The starting design was a 119-residue nanobody, modelled against a DNA-binding protein from Acidimicrobiales, with its CDR3 loop making most of the contacts. All structures and outcomes here were computed, and none was confirmed by experiment. Residues are numbered sequentially along each chain, not by an antibody scheme.

Target: MPRIEPPVTPLAEPYWEATRPEEPVAQRCGSCDGFVWYPREACPHCLSADLRWEPLAGTGTIYTFNVMRKPGNPMMGDEVPYVVGLVDLDEGIRMTTNIVGADPSSLRCDQRVAVDWSEELSDGRRLPVFRPADD

Starting design: QVQLAETGGGLVQPGGARTLSCAASESDFIIIYEGWYRQAPGKPRELVAEIDLFGKEVYGDSLKGRFTISRDNAANTVNLQMNNLAPEDTALYYCNANYELPGGFAEYWGQGTQVTVSS

Predicted structure:
């Protein structure tokens, strides 16, 4: 099955537009200094409206992962096996993503990963997935 | 595709109450937050209520106390209890749901259900 591509809404537009030049970004609260993974109008931690889009390093560690051997995610269509992981980004965001570029049997929790921009959507956006990193 | 369906709209007398319900079609996506918005003729769309996956509730200005949002996980619905309705609450009420996807997010809207408070 073809991958279903997420819609772009005004609130999430800066996130998706930054994927075109391969820039990982997220909102950061100007009041409590935390990063916010899901685009919001107000900080979910302190309710401040002072949220600014800021760049991320694109690096983190695998918290956990699962190897999917049956289709069940419309974003992946029917391509199996694929890896869904929780990645703890260095900035303190826990992100759900795919882990690519390695045999799934070789993956380990706590392994370092970096953003991979090879997945291009039909409208020119790139899906930020992650691959094992040497360092 | 996720489909959101609002029900419970209609005509209500001033001072009355009404419960709106939003049912989401089956999906493997995880809802991060969801809520209700409304739009009266000639006015911008405004937040009514929102609930996140931890149960934290946010309400639009002056609506807290009269309006209550809740989630029914067994039915996969988000509900809006509206009390002490007044003509200024007349609007098209929309359901909104925000989902976690690998590498991103998706936002979906229902088509809306009309609530009309008669005078």
């Amino acid at each position: 099955m073809p991958r279903i591509e997420p819609p772009v809404t005004p609130l999430a537009e800066p996130y998706w537009e930054a994927t075109r030049p391969e820039e990982p970004v997220a909102q950061r609260c100007g009041s409590c200094d935390g990063f916010v993974w899901y685009p919001r109008e107000a900080c979910p931690h302190c309710l401040s409206a002072d949220l600014r889009w800021e760049p991320l390093a694109g690096t983190g560690t695998i918290y956990t992962f699962n190897v999917m051997r049956k289709p069940g995610n419309p974003m992946m269509g029917d391509e199996v096996p694929y890896v869904v992981g929780l990645v703890d980004l260095d900035e303190g965001i826990r992100m759900t993503t795919n882990i690519v570029g390695a045999d799934p049997s070789s993956l380990r929790c706590d392994q370092r990963v970096a953003v991979d921009w090879s997945e291009e959507l039909s409208d020119g956006r790139r899906l930020p997935v992650f691959r094992p990193a040497d360092d | 595709q996720v489909q959101l369906a609002e029900t419970g709209g209609g005509l209500v007398q001033p001072g009355g109450a009404r419960t709106l319900s939003c049912a989401a079609s089956e999906s493997d996506f995880i809802i991060i937050y969801e809520g209700w918005y409304r739009q009266a003729p000639g006015k911008p769309r405004e937040l009514v209520a929102e609930i996140d996956l931890f149960g934290k509730e946010v309400y639009g200005d002056s609506l807290k106390g009269r309006f209550t949002i809740s989630r029914d996980n067994a039915a996969n619905t988000v509900n809006l209890q509206m009390n002490n309705l007044a003509p200024e609450d007349t609007a098209l009420y929309y359901c909104n749901a925000n989902y976690e996807l690998p590498g991103g997010f998706a936002e979906y809207w229902g088509q809306g259900t009309q609530v009309t408070v008669s005078s």

In CDR3, Phe105 lay among the target's Ala12, Tyr15, Trp37, Tyr38 and Pro39, while Glu100, Gly103 and Glu107 made hydrogen bonds nearby. CDR1 rested against the target's Tyr38, Arg40, Pro74 and Met75, and in CDR2, Glu50 formed a salt bridge with that same arginine. Each step tested one mutation on the incumbent, the best design so far.

The first step put leucine in place of the binder's Phe105, whose ring touched that largely aromatic cluster. The predicted result was a loss of binding. The variant had no reliable pose, but leucine is smaller and lacks a flat face, so it may have fitted poorly among the target's rings.

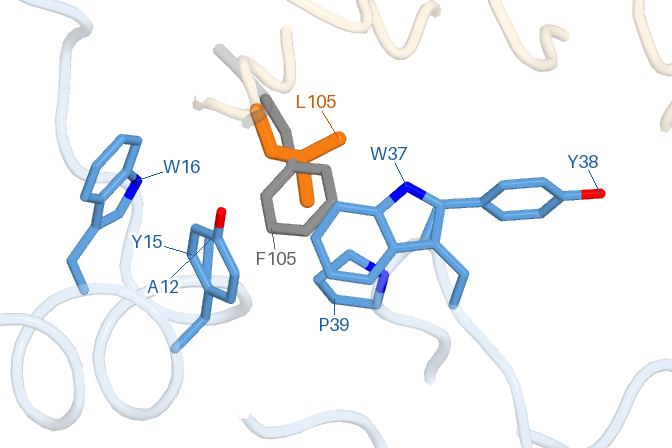
Leucine in place of Phe105 near the target's Tyr15, Trp37 and Tyr38, with the old side chain gray, the new one orange and target residues blue. Only one of the repeated predictions is pictured each time, with dashes for its possible hydrogen bonds; the text follows the consensus of the predictions, so the two can differ.

Next came asparagine in place of Phe105, at the same cluster. This likely disfavored complex formation. The binder could not be placed with confidence, and a short polar amide would be a poor substitute for a broad nonpolar ring.

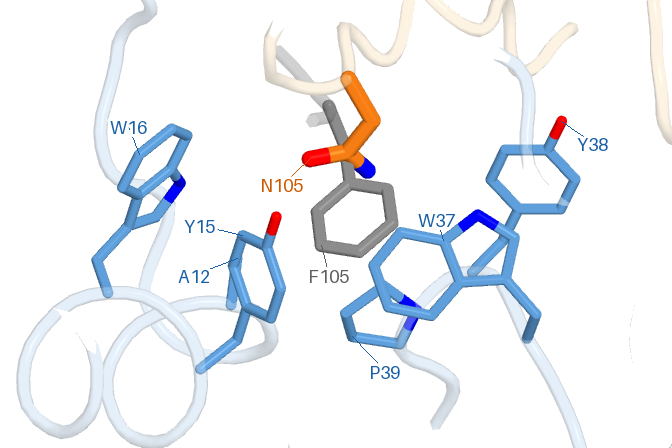
Asparagine in place of Phe105, with the target's Ala12, Tyr15 and Trp37.

In CDR1, serine in place of Asp28 removed a charge that only grazed the target's Gly72 and Asn73. Predicted affinity stayed about as it was, and the incumbent was kept. The serine just brushed the target's Pro74, suggesting a position too peripheral to matter much.

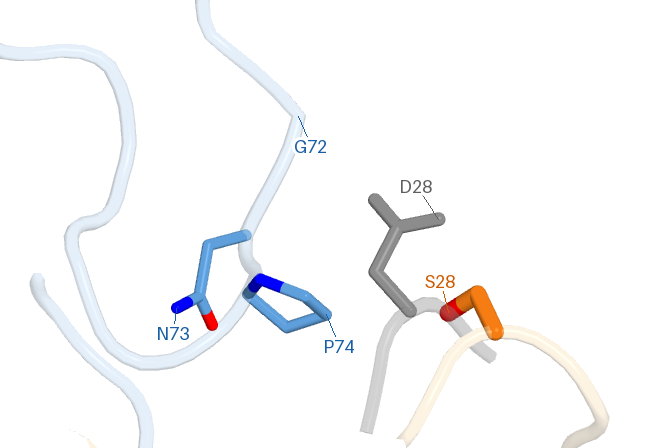
Serine in place of Asp28, with the target's Gly72, Asn73 and Pro74.

Tyrosine in place of the binder's Phe105 added a hydroxyl to the ring lying against the target's Tyr15 and Trp37. The prediction for affinity went down, and no dependable pose emerged. Aromatic character alone was evidently not enough; the site may lack room or a hydrogen-bonding partner for the hydroxyl.

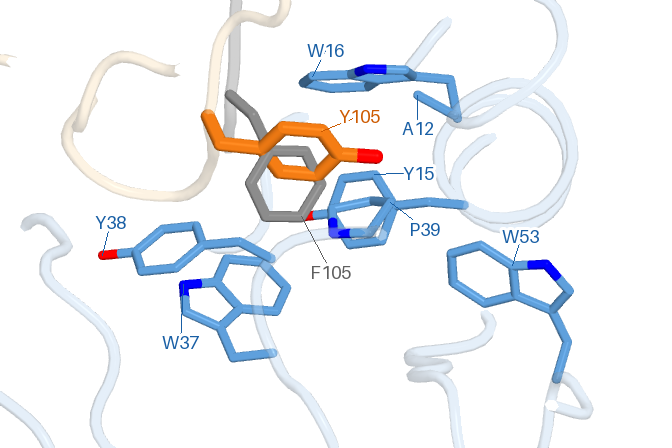
Tyrosine in place of Phe105, with the target's Tyr15, Trp37 and Trp53.

Alanine in place of Phe105 cut the side chain within that cluster back to a methyl group. With it, the binder underperformed the incumbent in the model. Its placement was uncertain, and the loss of most of the ring's contact surface was the likely cause.

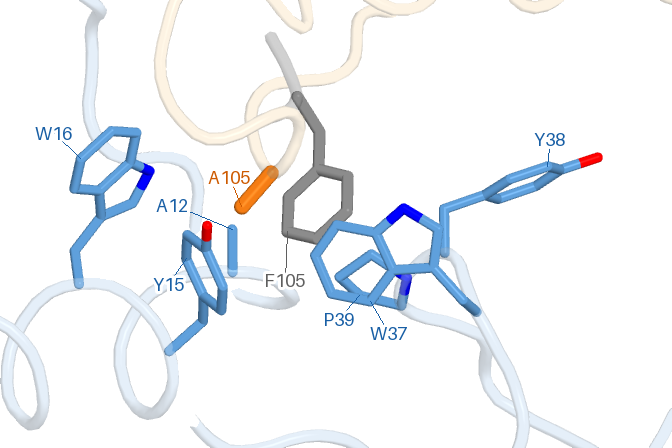
Alanine in place of Phe105, with the target's Tyr15, Trp37 and Pro39.

The following step tried glutamate in place of Tyr33, a CDR1 residue that hydrogen-bonded to the backbone of the target's Pro39 and leaned against Arg40. Binding was expected to be weaker than the incumbent's. The model settled on no clear arrangement. Although an acid beside an arginine looks attractive, it probably could not replace the tyrosine's reach and ring surface.

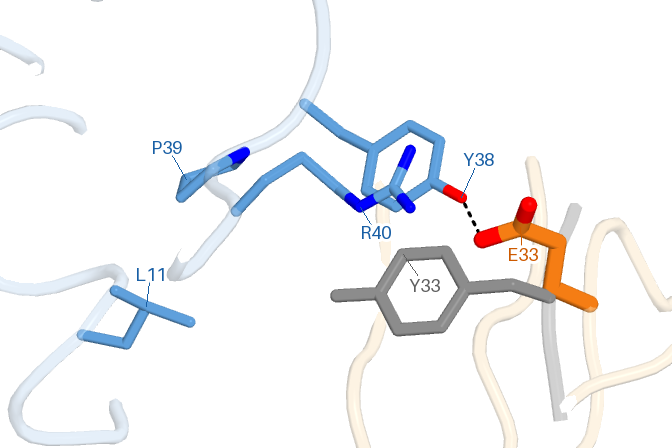
Glutamate in place of Tyr33, with the target's Tyr38, Pro39 and Arg40.

Serine in place of Gly103 added a side chain where the CDR3 backbone hydrogen-bonded to the target's Tyr15 and Thr96. The model indicated essentially no change in binding, so the incumbent stayed. Serine kept those bonds, added others to the target's Thr97 and Pro128 backbone, and touched Leu127 and Pro128. Elsewhere, the binder's Tyr33 and Glu100 gained contacts, but Tyr33 lost its hydrogen bond and Glu107 let go of the target's Thr9. Gains and losses may have cancelled.

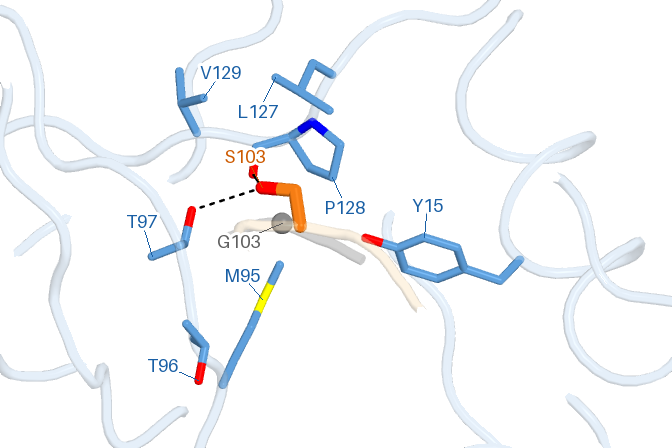
Serine in place of Gly103, with the target's Thr96, Thr97, Leu127 and Pro128.

Glycine in place of Leu101 removed a CDR3 side chain that rested on the target's Pro6 and Met75. The mutation likely worked against complex formation. No trustworthy pose was found; glycine presumably both gave up a hydrophobic contact and loosened the loop.

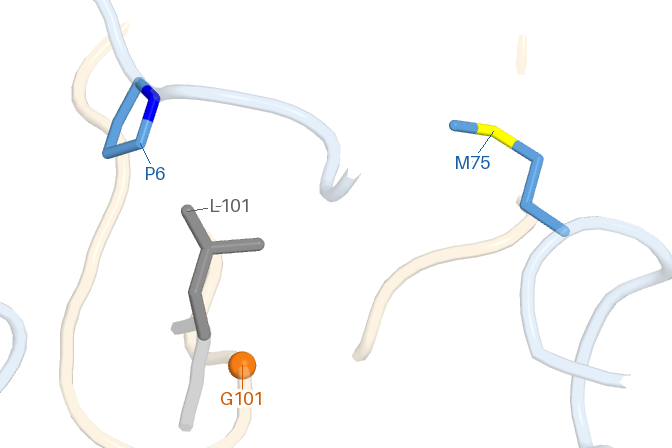
Glycine in place of Leu101, with the target's Pro6 and Met75.

Phenylalanine in place of the binder's Gly103 brought a large ring to the site of the backbone bonds with the target's Tyr15 and Thr96. Computed affinity remained about level, and the mutation was not kept. The ring reached the target's Pro6, Met75 and Leu127, but the backbone bonds disappeared and the binder's Pro102 left the target's Thr97. This looked like an even trade of polar contacts for nonpolar ones.

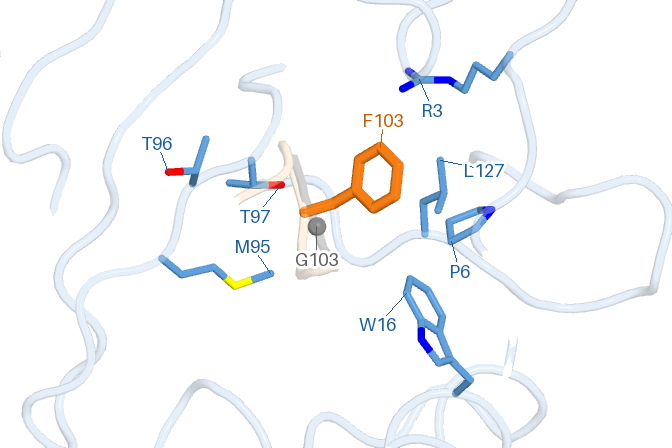
Phenylalanine in place of Gly103, with the target's Pro6, Thr96 and Leu127.

Glutamate in place of the binder's Phe105 introduced a charge among the target's Ala12, Tyr15, Trp37, Tyr38 and Pro39. The affinity forecast fell, and the pose was unresolved. Shielding a carboxylate from water in such nonpolar surroundings would probably be costly.

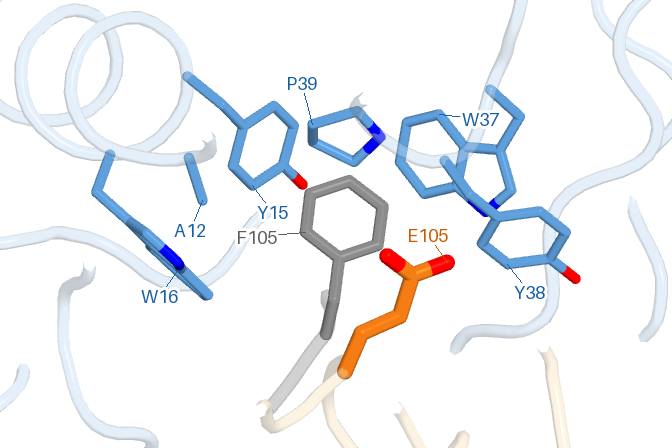
Glutamate in place of Phe105, superimposed on the earlier design's pose, with the target's Tyr15, Trp37 and Tyr38.

Leucine in place of Gly103 offered a branched aliphatic side chain where the binder's backbone bonded to the target's Tyr15 and Thr96. This binder was predicted to outperform the incumbent by a wide margin, and it became the new incumbent. The pose shifted. Leucine lay against the target's Arg3, Glu5, Pro6 and Leu127, while the backbone bonds and the contact between the binder's Pro102 and the target's Thr97 were lost.

The nanobody's framework also gained contacts: its Tyr37 met the target's Glu41 and hydrogen-bonded to the backbone of Ala42, which the binder's Leu47 now touched too. Since phenylalanine had brought no advantage, hydrophobic bulk alone seemed insufficient. Leucine's particular shape may have allowed this broader fit.

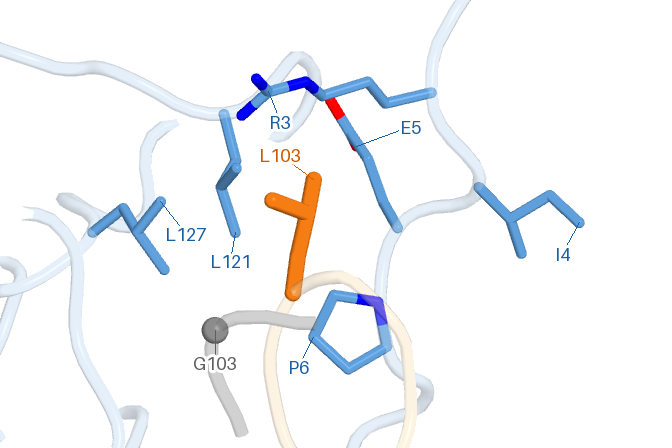
Leucine in place of Gly103, with the earlier binder superimposed on the variant's pose and the target's Arg3, Glu5, Pro6 and Leu127.

With Leu103 carried forward, the next step put glutamate in place of Val58, a CDR2 residue touching the target's Leu47. Expected binding was far weaker than the incumbent's. The model gave no convincing placement, plausibly because a charged group now faced a hydrophobic partner.

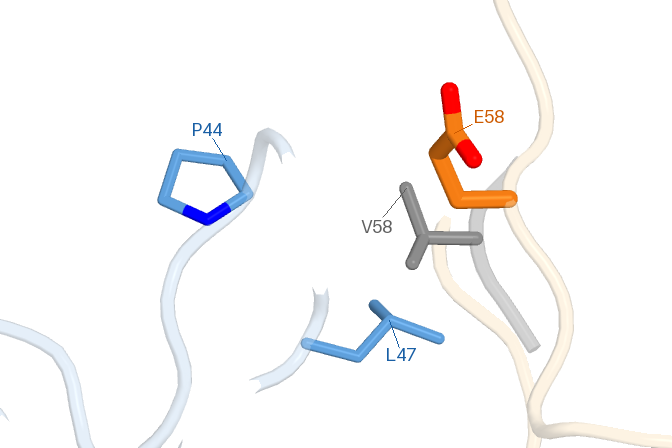
Glutamate in place of Val58, with the target's Pro44 and Leu47.

Serine in place of Gly104 enlarged a CDR3 residue that scarcely met the target's Pro6 and Trp16. The computed result was a large loss of binding. Serine settled against Pro6, but the binder's Leu101 and Leu103 both lost that proline, and Ala106 lost the target's Pro7. Leu103 instead picked up the target's Thr97 and Asn98. Even a small side chain here apparently displaced its neighbours, or hindered a backbone shape that glycine permits.

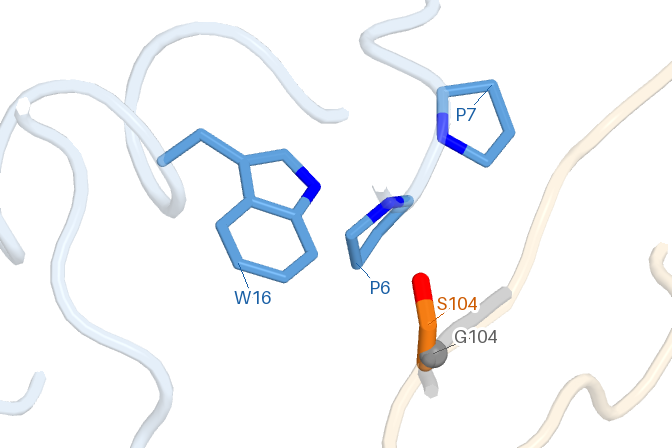
Serine in place of Gly104, with the target's Pro6, Pro7 and Trp16.

Glutamine in place of Glu50 neutralized the CDR2 residue that lay against the target's Arg40 and formed a salt bridge with it. This likely disfavored complex formation strongly. Only a hydrogen bond to Arg40 remained there, and the binder's Tyr37 lost its bond to the target's Ala42. Because the two side chains are almost the same size, the charge was probably what mattered.

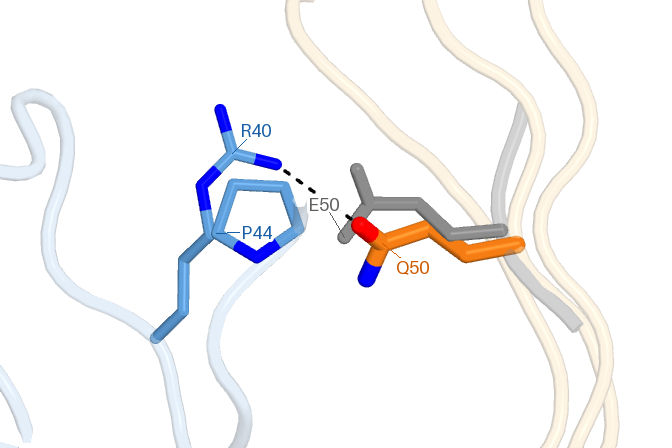
Glutamine in place of Glu50, with the target's Arg40 and Pro44.

Another step tried asparagine in place of Glu100 in CDR3. The glutamate had originally hydrogen-bonded to the target's Tyr38 and Thr96, but in the incumbent it only skimmed them. Predicted affinity improved, and the variant became the incumbent. Asparagine touched the same pair just as lightly, so the contacts did not explain the gain. One possibility is that it removed a charge with no partner at the interface.

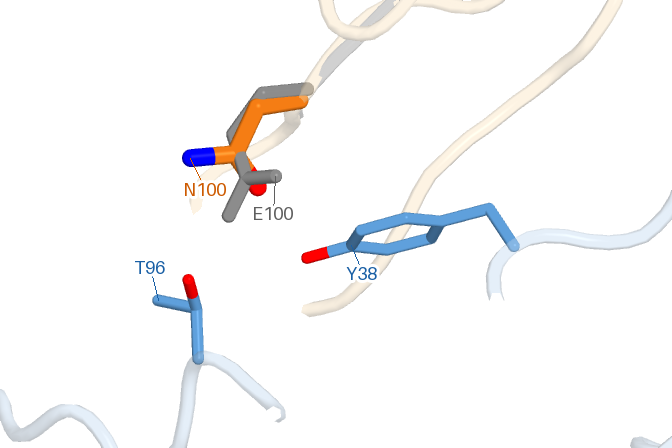
Asparagine in place of Glu100, with the target's Tyr38 and Thr96.

Valine in place of Leu103 shortened a side chain that, in the incumbent carrying Asn100, touched the target's Arg3, Pro6, Met76 and Leu127. The affinity prediction dropped sharply. Valine retained only Leu127. One carbon shorter and branched closer to the backbone, it probably could not span the patch as leucine did.

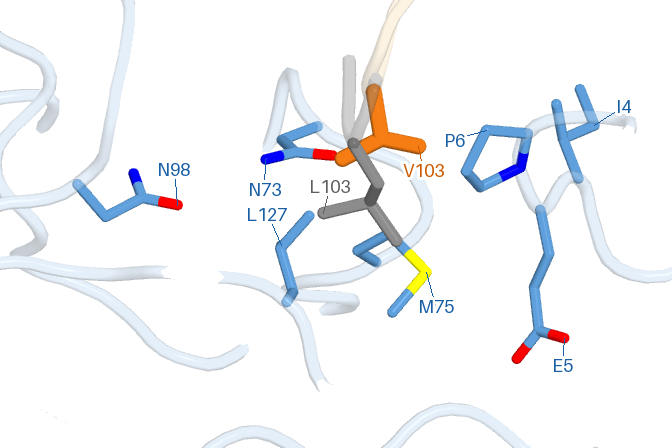
Valine in place of Leu103, with the target's Pro6, Met75 and Leu127.

Arginine in place of the binder's Asn98 put a long, charged side chain at a CDR3 position in faint contact with the target's Tyr38 and Pro39. The variant fell far short of the incumbent in the model and had no well-defined pose. Crowding, or repulsion from the target's nearby Arg40, may have been responsible.

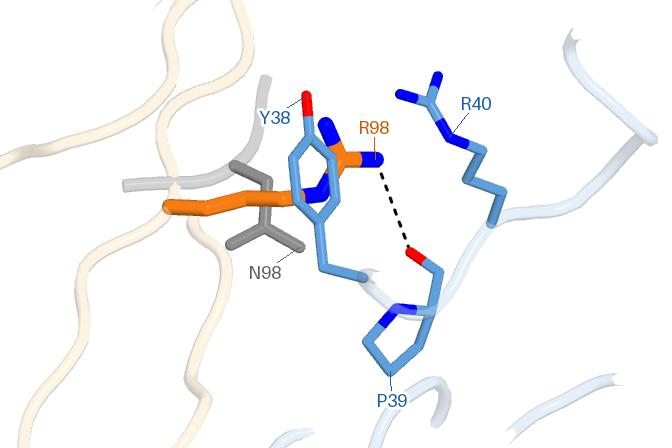
Arginine in place of Asn98, with the target's Tyr38, Pro39 and Arg40.

The best design overall therefore carried leucine in place of Gly103 and asparagine in place of Glu100. Its interface was modelled with confidence, and its predicted binding was far better than that of the start.

Final design: QVQLAETGGGLVQPGGARTLSCAASESDFIIIYEGWYRQAPGKPRELVAEIDLFGKEVYGDSLKGRFTISRDNAANTVNLQMNNLAPEDTALYYCNANYNLPLGFAEYWGQGTQVTVSS

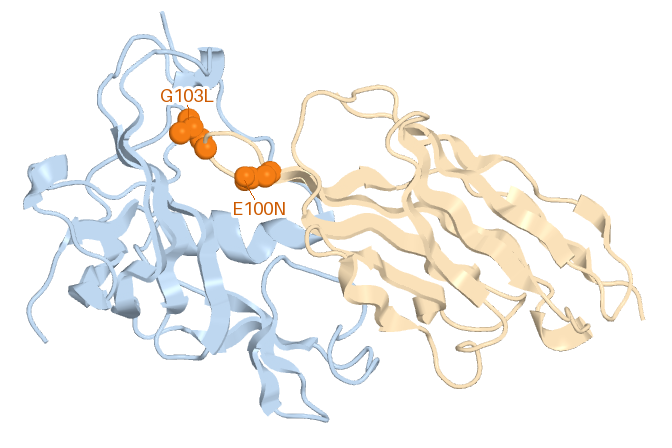
The whole final complex, with the target pale blue, the binder pale orange and the side chains of Asn100 and Leu103 as orange spheres.

For this target, the predictions favored closely fitted hydrophobic side chains in CDR3. The binder's position 105 needed phenylalanine against the target's Tyr15, Trp37 and their neighbours; smaller, polar and charged replacements all fared worse, as did tyrosine. Position 103 did best with leucine, reaching the target's Arg3, Pro6, Met76 and Leu127, supported by Leu101 on Pro6 and by glycine at 104.

Around the target's Arg40, the predictions favored the binder's Tyr33 and the negative charge of Glu50. The framework extended the final interface, with the binder's Tyr37, Arg45, Leu47 and Trp109 meeting the target's Glu41 or Ala42, though these positions were never varied. In the shifted pose, neutral asparagine was preferred to glutamate at the binder's position 100.

The mutations to avoid, by these predictions, included glutamate at the binder's hydrophobic or aromatic contacts (33, 58 and 105), shorter side chains at 101 or at Leu103, and larger ones at 98 or 104. Light contact did not guarantee freedom to mutate: Asp28 tolerated serine, whereas Asn98 and Gly104 were costly to change.